The target was a PASTA domain-containing protein from Mycolicibacterium.

Target sequence: MCVNAVACSSSEPPAEEPGFVMPSLVGQYWTDAYPELVNEGWSGTLEKLPSSAAGPENSNRIIMQDPPAGTRIDSETVITLRFGA

Starting nanobody, numbered sequentially along the chain: QVQLQESGGGLVQAGGSLRLSCTTSGLDISYYDISWFRQAPGEEREFVGAILGGPRWTDYADSVKGRFTISRDNAKNTFYLQMNSLKTEDTAVYYCAASKKFGNYTEGSYDYWGQGTQVTVSS

Predicted starting complex, target first:
């Protein structure tokens, strides 16, 4: 397999396309989270869940993210967020 | 400095279509929630729909879902509200507004507002 196919034909540029690690966004405002995502290369679809009451200290902050931090994602990954109200 | 300007309002028959534009200047639209609101005489301003300038995301009030579509042209710093299947109850002054807070659609959450454009739907 691999070889015969040398290198398993995995000669494609390894880093540019694969993806990057989902950062930890919980606790952030969107205005801080979005530049971090763009800087990583994300340009996919955002899904916003209905906001939930989470105390005044979490008003308009991200209180849930999917995928969780540490997940490998790509530029097209759908990111789902919930905000505190 | 920051300016939002609506255009494209007018008179249209019920069942017809109209497209509004919101041209922005003085802000980096990638970081803003741009929303459309409307206000009929004697009523409070009502949320119509929102779009983010960066990622793909939109939301709409239930009363306009399936009939209105928001889109953007970032090269022109312009957002559009395409209104189809118009009804007389859609008659209002339509405003675009911008916020960096993203999360809530209350009037007080928006930092910048356009002057409004009148849409009148006749039967």
């Amino acid at each position: 397999m691999c070889v015969n196919a040398v290198a398993c034909s995995s000669s494609e540029p390894p880093a540019e396309e694969p993806g990057f690690v989902m950062p930890s966004l919980v606790g952030q405002y969107w205005t801080d989270a979005y530049p971090e995502l763009v800087n990583e290369g994300w340009s996919g679809t955002l899904e916003k869940l209905p906001s939930s009451a989470a105390g005044p200290e979490n008003s308009n902050r991200i209180i849930m993210q999917d995928p969780p931090a540490g997940t490998r994602i790509d530029s097209e990954t759908v990111i789902t967020l919930r905000f505190g109200a | 400095q920051v300016q939002l300007q609506e255009s494209g309002g007018g008179l249209v028959q019920a069942g017809g279509s109209l497209r509004l534009s919101c041209t922005t200047s003085g802000l980096d639209i990638s970081y803003y929630d741009i929303s459309w609101f409307r206000q009929a005489p004697g009523e409070e301003r009502e949320f119509v729909g929102a779009i983010l300038g960066g990622p793909r995301w939109t939301d709409y009030a239930d009363s306009v879902k399936g009939r209105f579509t928001i889109s953007r042209d970032n090269a022109k710093n312009t957002f559009y509200l395409q209104m189809n299947s118009l009804k007389t109850e859609d008659t209002a002054v339509y405003y675009c507004a911008a916020s960096k807070k993203f999360g809530n659609y209350t009037e007080g959450s928006y930092d910048y507002w356009g002057q409004g454009t009148q849409v009148t739907v006749s039967s």

All structures and effects on binding described here came from computation, not experiment.

The first step, Thr106Asp in the binder's CDR3, matched the starting design in predicted binding. Neither threonine nor aspartate made steady contact with the target, so the new charge had no evident partner. The starting design remained the running best.

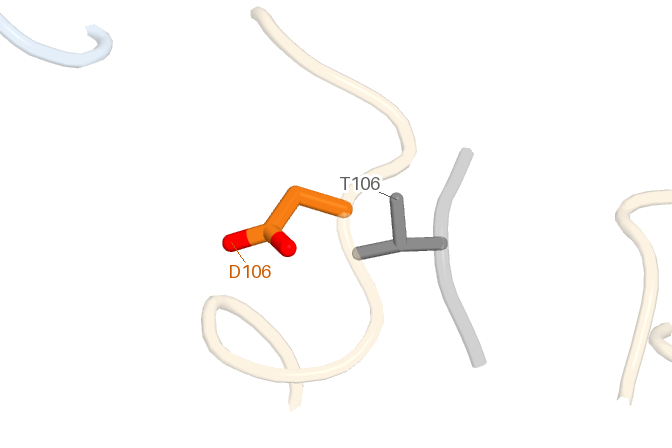
Thr106Asp, with the old side chain gray and the new one orange; target residues, blue in the close-ups, are too distant to appear here. Here and below, any dashes link polar atoms that lie close in one sampled model; the text counts only contacts that most of the models share.

Predicted binding after Trp57Ile in CDR2, with Lys100Ser and Gly103Trp in CDR3, was worse than that of the running best. Trp57 had rested against target Leu46 and Lys48, Lys100 had touched target Thr31, and the Gly103 backbone had hydrogen-bonded to target Lys48. The variant could not be placed reliably on the target, and no single replacement could be blamed.

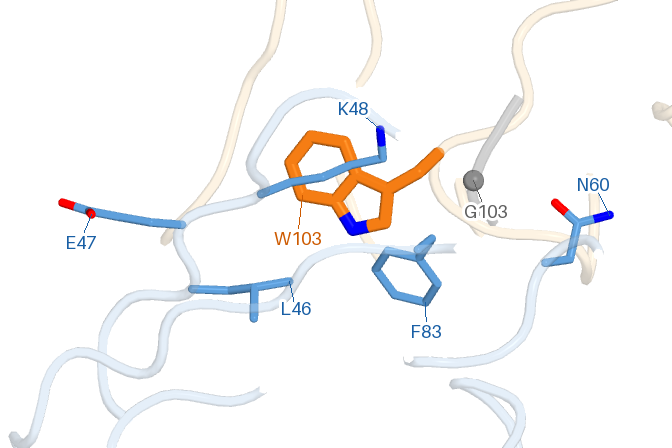
Gly103Trp, laid onto the earlier design's pose, near target Leu46, Lys48, Asn60 and Phe83.

The Lys101Leu variant's predicted binding surpassed that of the running best, and the replacement was kept. In CDR3, lysine had only grazed target Asn60, whereas leucine packed against it; binder Arg56 also gained contact with target Gly44. A compact, uncharged side chain probably settled more easily here than a long, charged one.

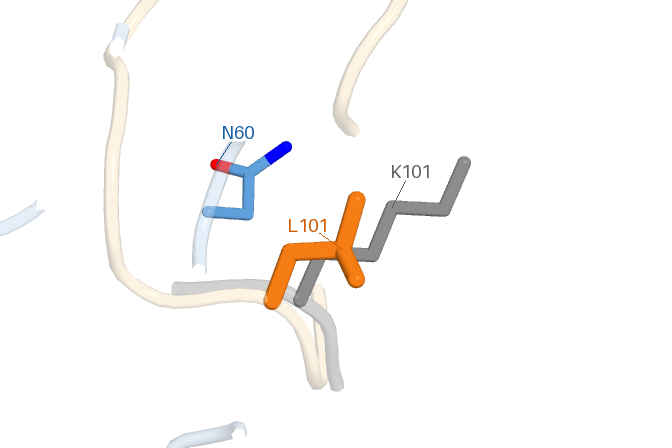
Lys101Leu beside target Asn60.

Bearing Ser30Thr and Asp33Leu in CDR1 and Phe102Leu in CDR3, the binder was predicted to bind far more strongly, and all three were carried forward. Binder residue 30 still only brushed target Tyr34, and residue 33 still had no steady contact. Leu102 kept phenylalanine's packing against target Trp30, Lys48 and Phe83, gave up Leu46, and added a backbone hydrogen bond to Lys48. The binder's Gly103 backbone gained one to target Asn60. The smaller side chain may have let the loop sit better, but the gain belonged to the set as a whole.

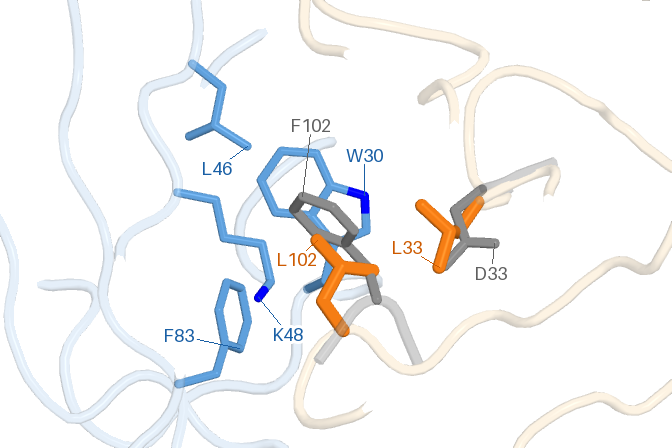
Phe102Leu and Asp33Leu, with target Trp30, Leu46, Lys48 and Phe83.

Arg56Ser, in CDR2, matched the running best in the predictions and was not adopted. Arginine had packed against target Gly44 and Thr45, hydrogen-bonded to Ser43, Thr45 and Leu46, and formed a salt bridge with Glu76. Serine merely skimmed Thr45 and Leu46, and binder Trp57 lost contact with Leu46. The arginine's network may have been worth little because exposed polar groups bond nearly as well with water.

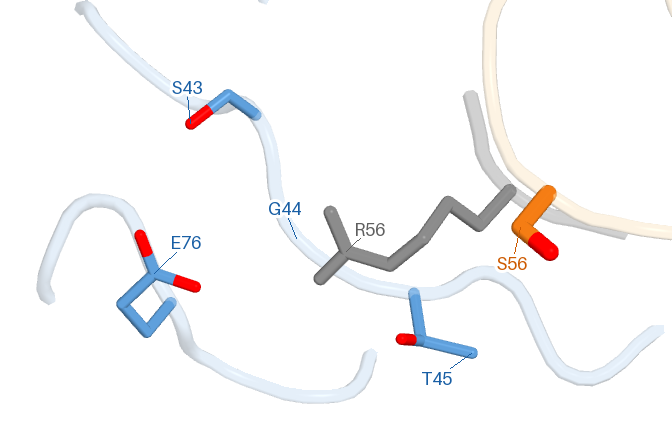
Arg56Ser near target Ser43, Gly44, Thr45 and Glu76.

Computed binding after Pro55Val, also in CDR2, was on par with that of the running best, so proline stayed. Both side chains nestled against target Trp30, Tyr34, Trp42 and Leu46. The binder's Gly54 backbone gained a hydrogen bond to Tyr34, while its residues 52, 56 and 57 lost contacts. This largely aromatic patch seemed to accept either small nonpolar residue.

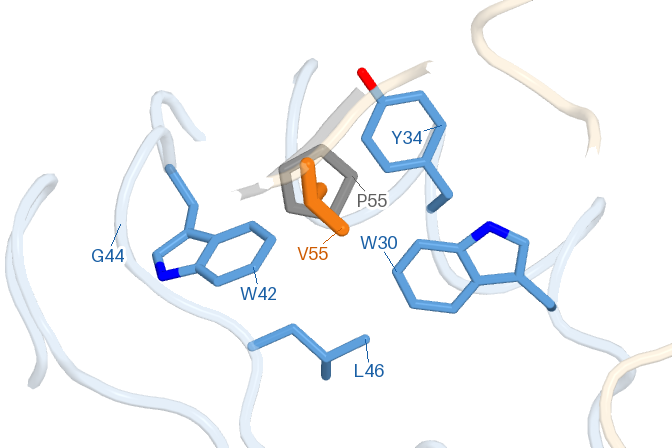
Pro55Val against target Trp30, Tyr34, Trp42 and Leu46.

The Trp57Phe variant was predicted to outperform the running best and took its place. Phenylalanine covered target Leu46 and Lys48, as tryptophan had. Binder Arg56 exchanged a hydrogen bond to target Ser43 for a backbone bond to Gly44, while binder Pro55 and Leu102 lost some packing. A smaller, wholly nonpolar ring plausibly fitted better against the leucine and the lysine's hydrocarbon stem.

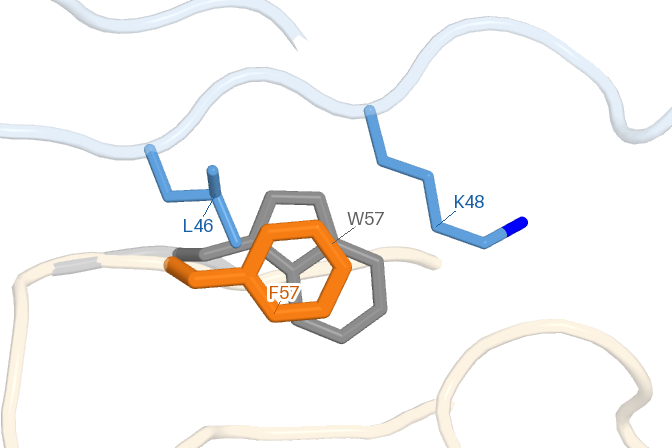
Trp57Phe against target Leu46 and Lys48.

Bearing Phe57Tyr, the binder was predicted to bind far less strongly than the running best. The ring still lay on target Leu46 and Lys48, but the binder's Gly103 backbone lost its hydrogen bond to target Asn60. The added hydroxyl gained no bond to the target and may have been costly to accommodate, although the contacts hardly explained so large a drop.

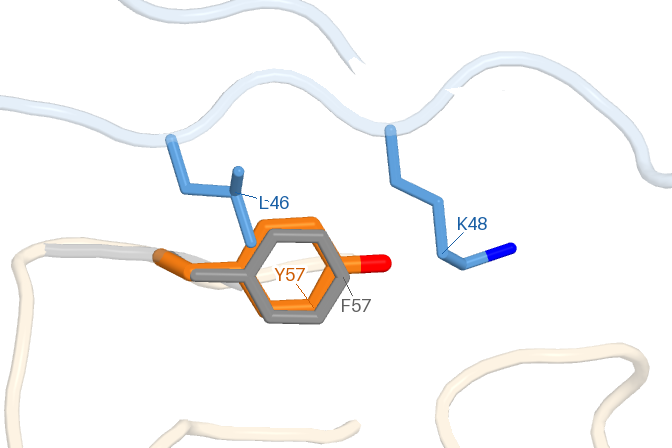
Phe57Tyr against target Leu46 and Lys48.

Leu102Tyr fell far below the running best in predicted binding. Leucine had packed against target Trp30 and Phe83, and tyrosine reached Leu46 and Lys48 as well. Touching more residues did not mean fitting better: a rigid ring with a polar tip probably suited this largely hydrophobic site poorly.

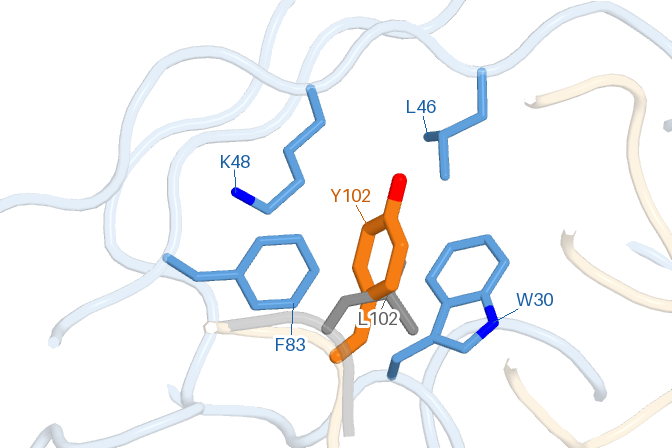
Leu102Tyr among target Trp30, Leu46, Lys48 and Phe83.

Modelled binding after Leu52Tyr, in CDR2, was far worse than that of the running best. Tyrosine kept leucine's packing on target Trp30 and added a hydrogen bond to it, but binder Pro55 lost contact with that tryptophan. CDR3's hydrogen bonds also shifted, with Gly103 trading target Ser51 and Asn60 for Lys48, and Asn104 picking up Ser51. The larger residue seemed to unsettle its neighbors.

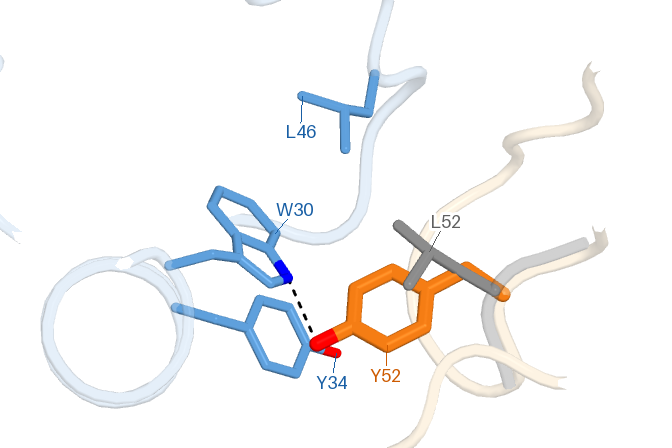
Leu52Tyr near target Trp30, Tyr34 and Leu46.

The variant combining Lys100Arg and Thr106Asp outperformed the running best in predicted binding, and both replacements were retained. Arg100 packed against target Thr31, as lysine had, and added a backbone hydrogen bond to it. Asp106 now hydrogen-bonded to target Asn60, whose amide is a natural partner for a carboxylate. Binder Leu101 gained packing on target Tyr29 and Leu102 on Lys48, while Gly103 switched its bonding from target Ser51 and Asn60 to Lys48. This step alone could not divide the credit.

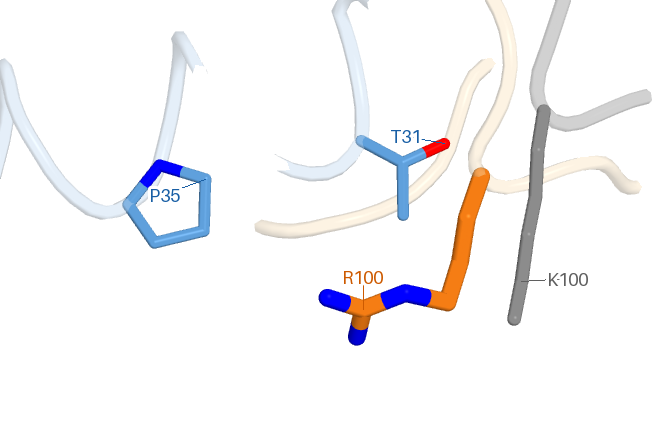
Lys100Arg near target Thr31 and Pro35.

Bearing Gly103Met, the binder was expected to bind far less strongly than the running best. Methionine preserved the backbone bond to target Lys48 and added packing on Asn60, Phe83 and Ala85. However, binder Arg100, Leu101 and Asn104 lost contacts with target Thr31, Tyr29 and Ser51, respectively. The loop probably needed glycine's small size or backbone freedom, consistent with the earlier set containing Gly103Trp.

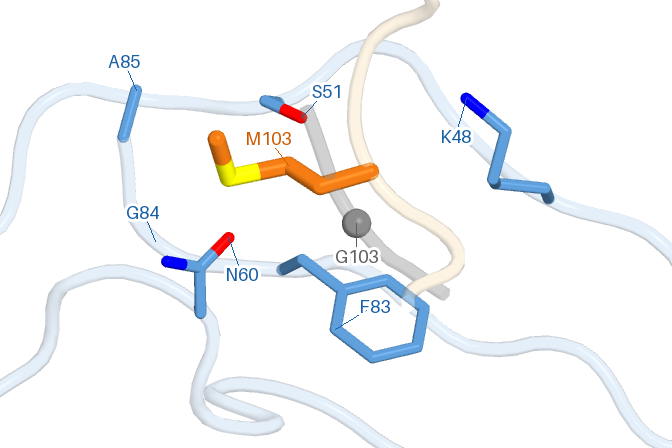
Gly103Met near target Lys48, Asn60, Phe83 and Ala85.

Phe57Tyr, tried on the updated running best, underperformed it in the predictions. Packing on target Leu46 and Lys48 persisted, but binder Arg100 lost its bond to target Thr31, Asn104 its contact with Ala85, and Tyr105 its contact with Lys48. The hydroxyl thus appeared unwelcome in both settings.

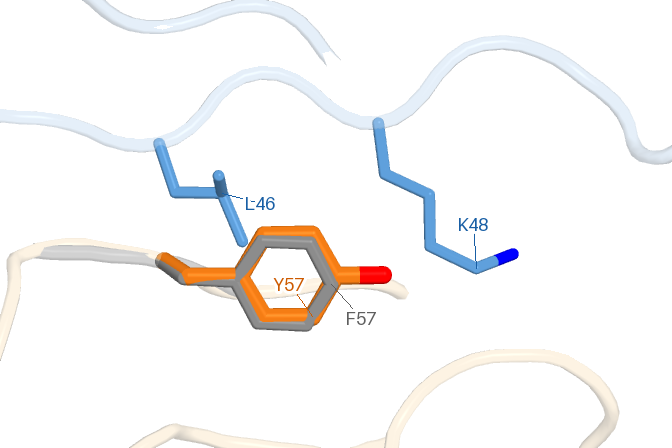
Phe57Tyr beside target Leu46 and Lys48.

Predicted binding after Leu102Tyr, also revisited, was far worse than that of the running best. This time tyrosine abandoned leucine's contacts with target Trp30, Lys48 and Phe83 and touched only Asn60. Binder Arg100 and Asn104 lost hydrogen bonds, though Gly103 gained one to target Ser51. The site again seemed ill suited to a bulky, polar-tipped ring.

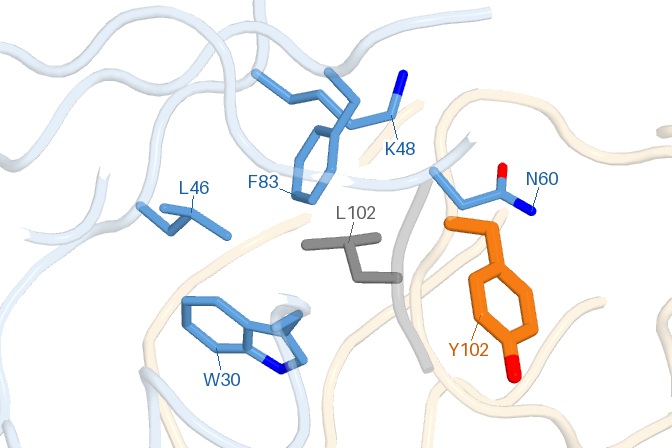
Leu102Tyr, with target Trp30, Lys48, Asn60 and Phe83.

The variant with Asn104Thr and Tyr105Phe in CDR3 fell short of the running best in computed binding. Asparagine had hydrogen-bonded to target Ser51, Asn60 and the Gly84 backbone, and packed on Asn60 and Ala85; threonine kept only the Ala85 contact. Phe105 lay against target Lys48 just as tyrosine had, while contacts along binder residues 100 to 103 rearranged. Losing the amide, which both donates and accepts hydrogen bonds, was the likelier cause, though neither replacement was tested alone.

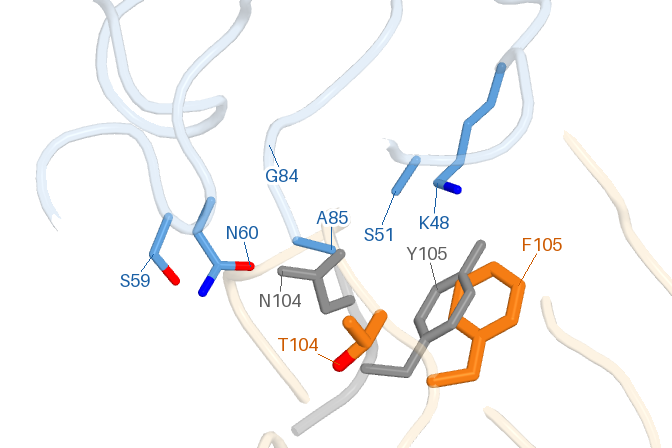
Asn104Thr and Tyr105Phe near target Lys48, Ser51, Asn60, Gly84 and Ala85.

Bearing Leu101Tyr, the binder was predicted to bind less strongly than the running best. Tyrosine kept the contact with target Tyr29 and added Asn60, but binder Arg100 and Asn104 lost backbone hydrogen bonds and Leu102 parted from target Lys48. The ring's bulk may have cost the loop more than its extra contact returned.

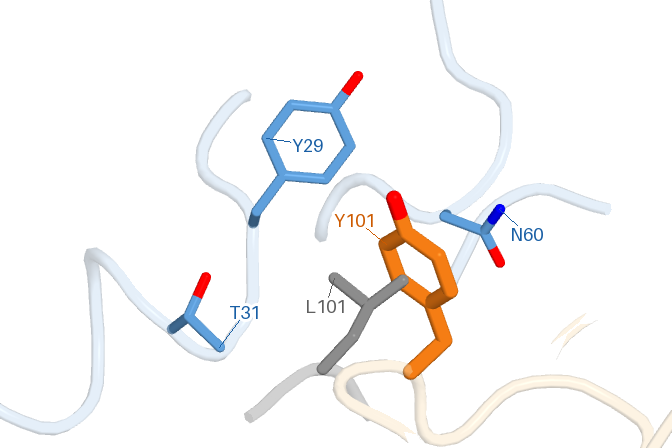
Leu101Tyr near target Tyr29, Thr31 and Asn60.

The reversion Arg100Lys matched the running best in predicted binding, and arginine stayed. Both residues packed on target Thr31 and bonded to it through the backbone, so arginine's guanidinium group appeared dispensable. This pointed to Asp106 as the likelier source of the earlier paired gain, even though it had made no difference in the starting design, where it lacked a partner.

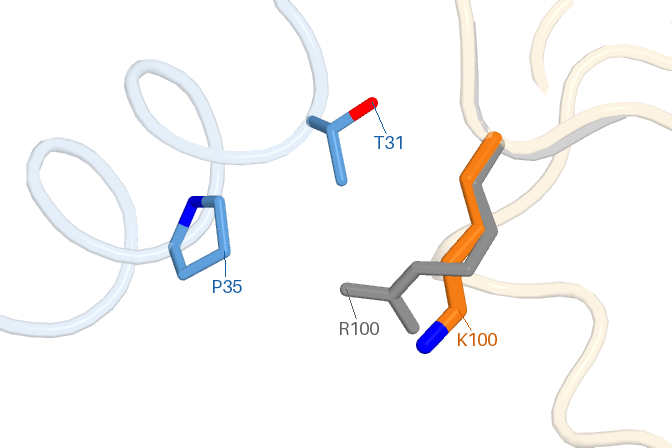
Arg100Lys near target Thr31 and Pro35.

Predicted binding after Tyr31Trp in CDR1, Gly54Met in CDR2 and Tyr105Lys in CDR3 was far worse than that of the running best. Binder Tyr31 had packed against target Tyr34 and Pro35, Gly54 had grazed Tyr34, and Tyr105 had lain on Lys48. No dependable pose emerged for the variant. Crowding near target Tyr34 or repulsion between the lysines was conceivable, but the effects could not be separated.

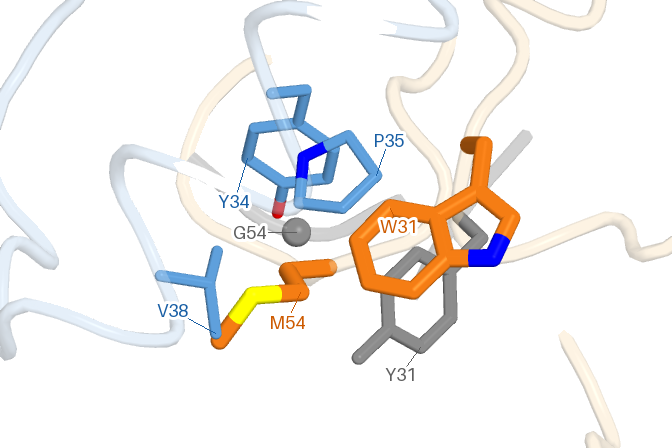
Tyr31Trp and Gly54Met near target Tyr34, Pro35 and Val38.

The best design overall carried Ser30Thr, Asp33Leu, Trp57Phe, Lys100Arg, Lys101Leu, Phe102Leu and Thr106Asp. It had a confidently modelled interface and was predicted to bind far better than the starting nanobody.

Final sequence: QVQLQESGGGLVQAGGSLRLSCTTSGLDITYYLISWFRQAPGEEREFVGAILGGPRFTDYADSVKGRFTISRDNAKNTFYLQMNSLKTEDTAVYYCAASRLLGNYDEGSYDYWGQGTQVTVSS

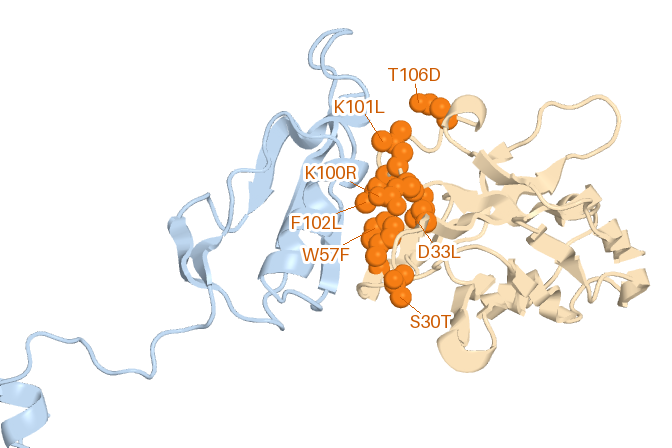
The final complex, with the target pale blue, the binder pale orange, and side chains that differ from the start as orange spheres.

For this target, the predictions favored nonpolar side chains of modest size at the heart of the interface. These were binder Leu52 and Leu102 around target Trp30 and Phe83, proline or valine at 55 against the aromatic patch, Phe57 over target Leu46 and Lys48, and Leu101 beside target Tyr29. Binder Tyr31 and Tyr105 added packing on target Tyr34 and Lys48, respectively, though neither was varied alone.

For polar recognition, the predictions favored glycine at binder position 103, its backbone bonded to target Lys48, with Asn104 and Asp106 engaging target Asn60. Position 100 accepted lysine or arginine, and the salt bridge from Arg56 appeared optional. They disfavored tyrosine at binder positions 52, 57, 101 and 102, and a bulky residue at 103, where added contacts never made up for what was probably a poorer fit.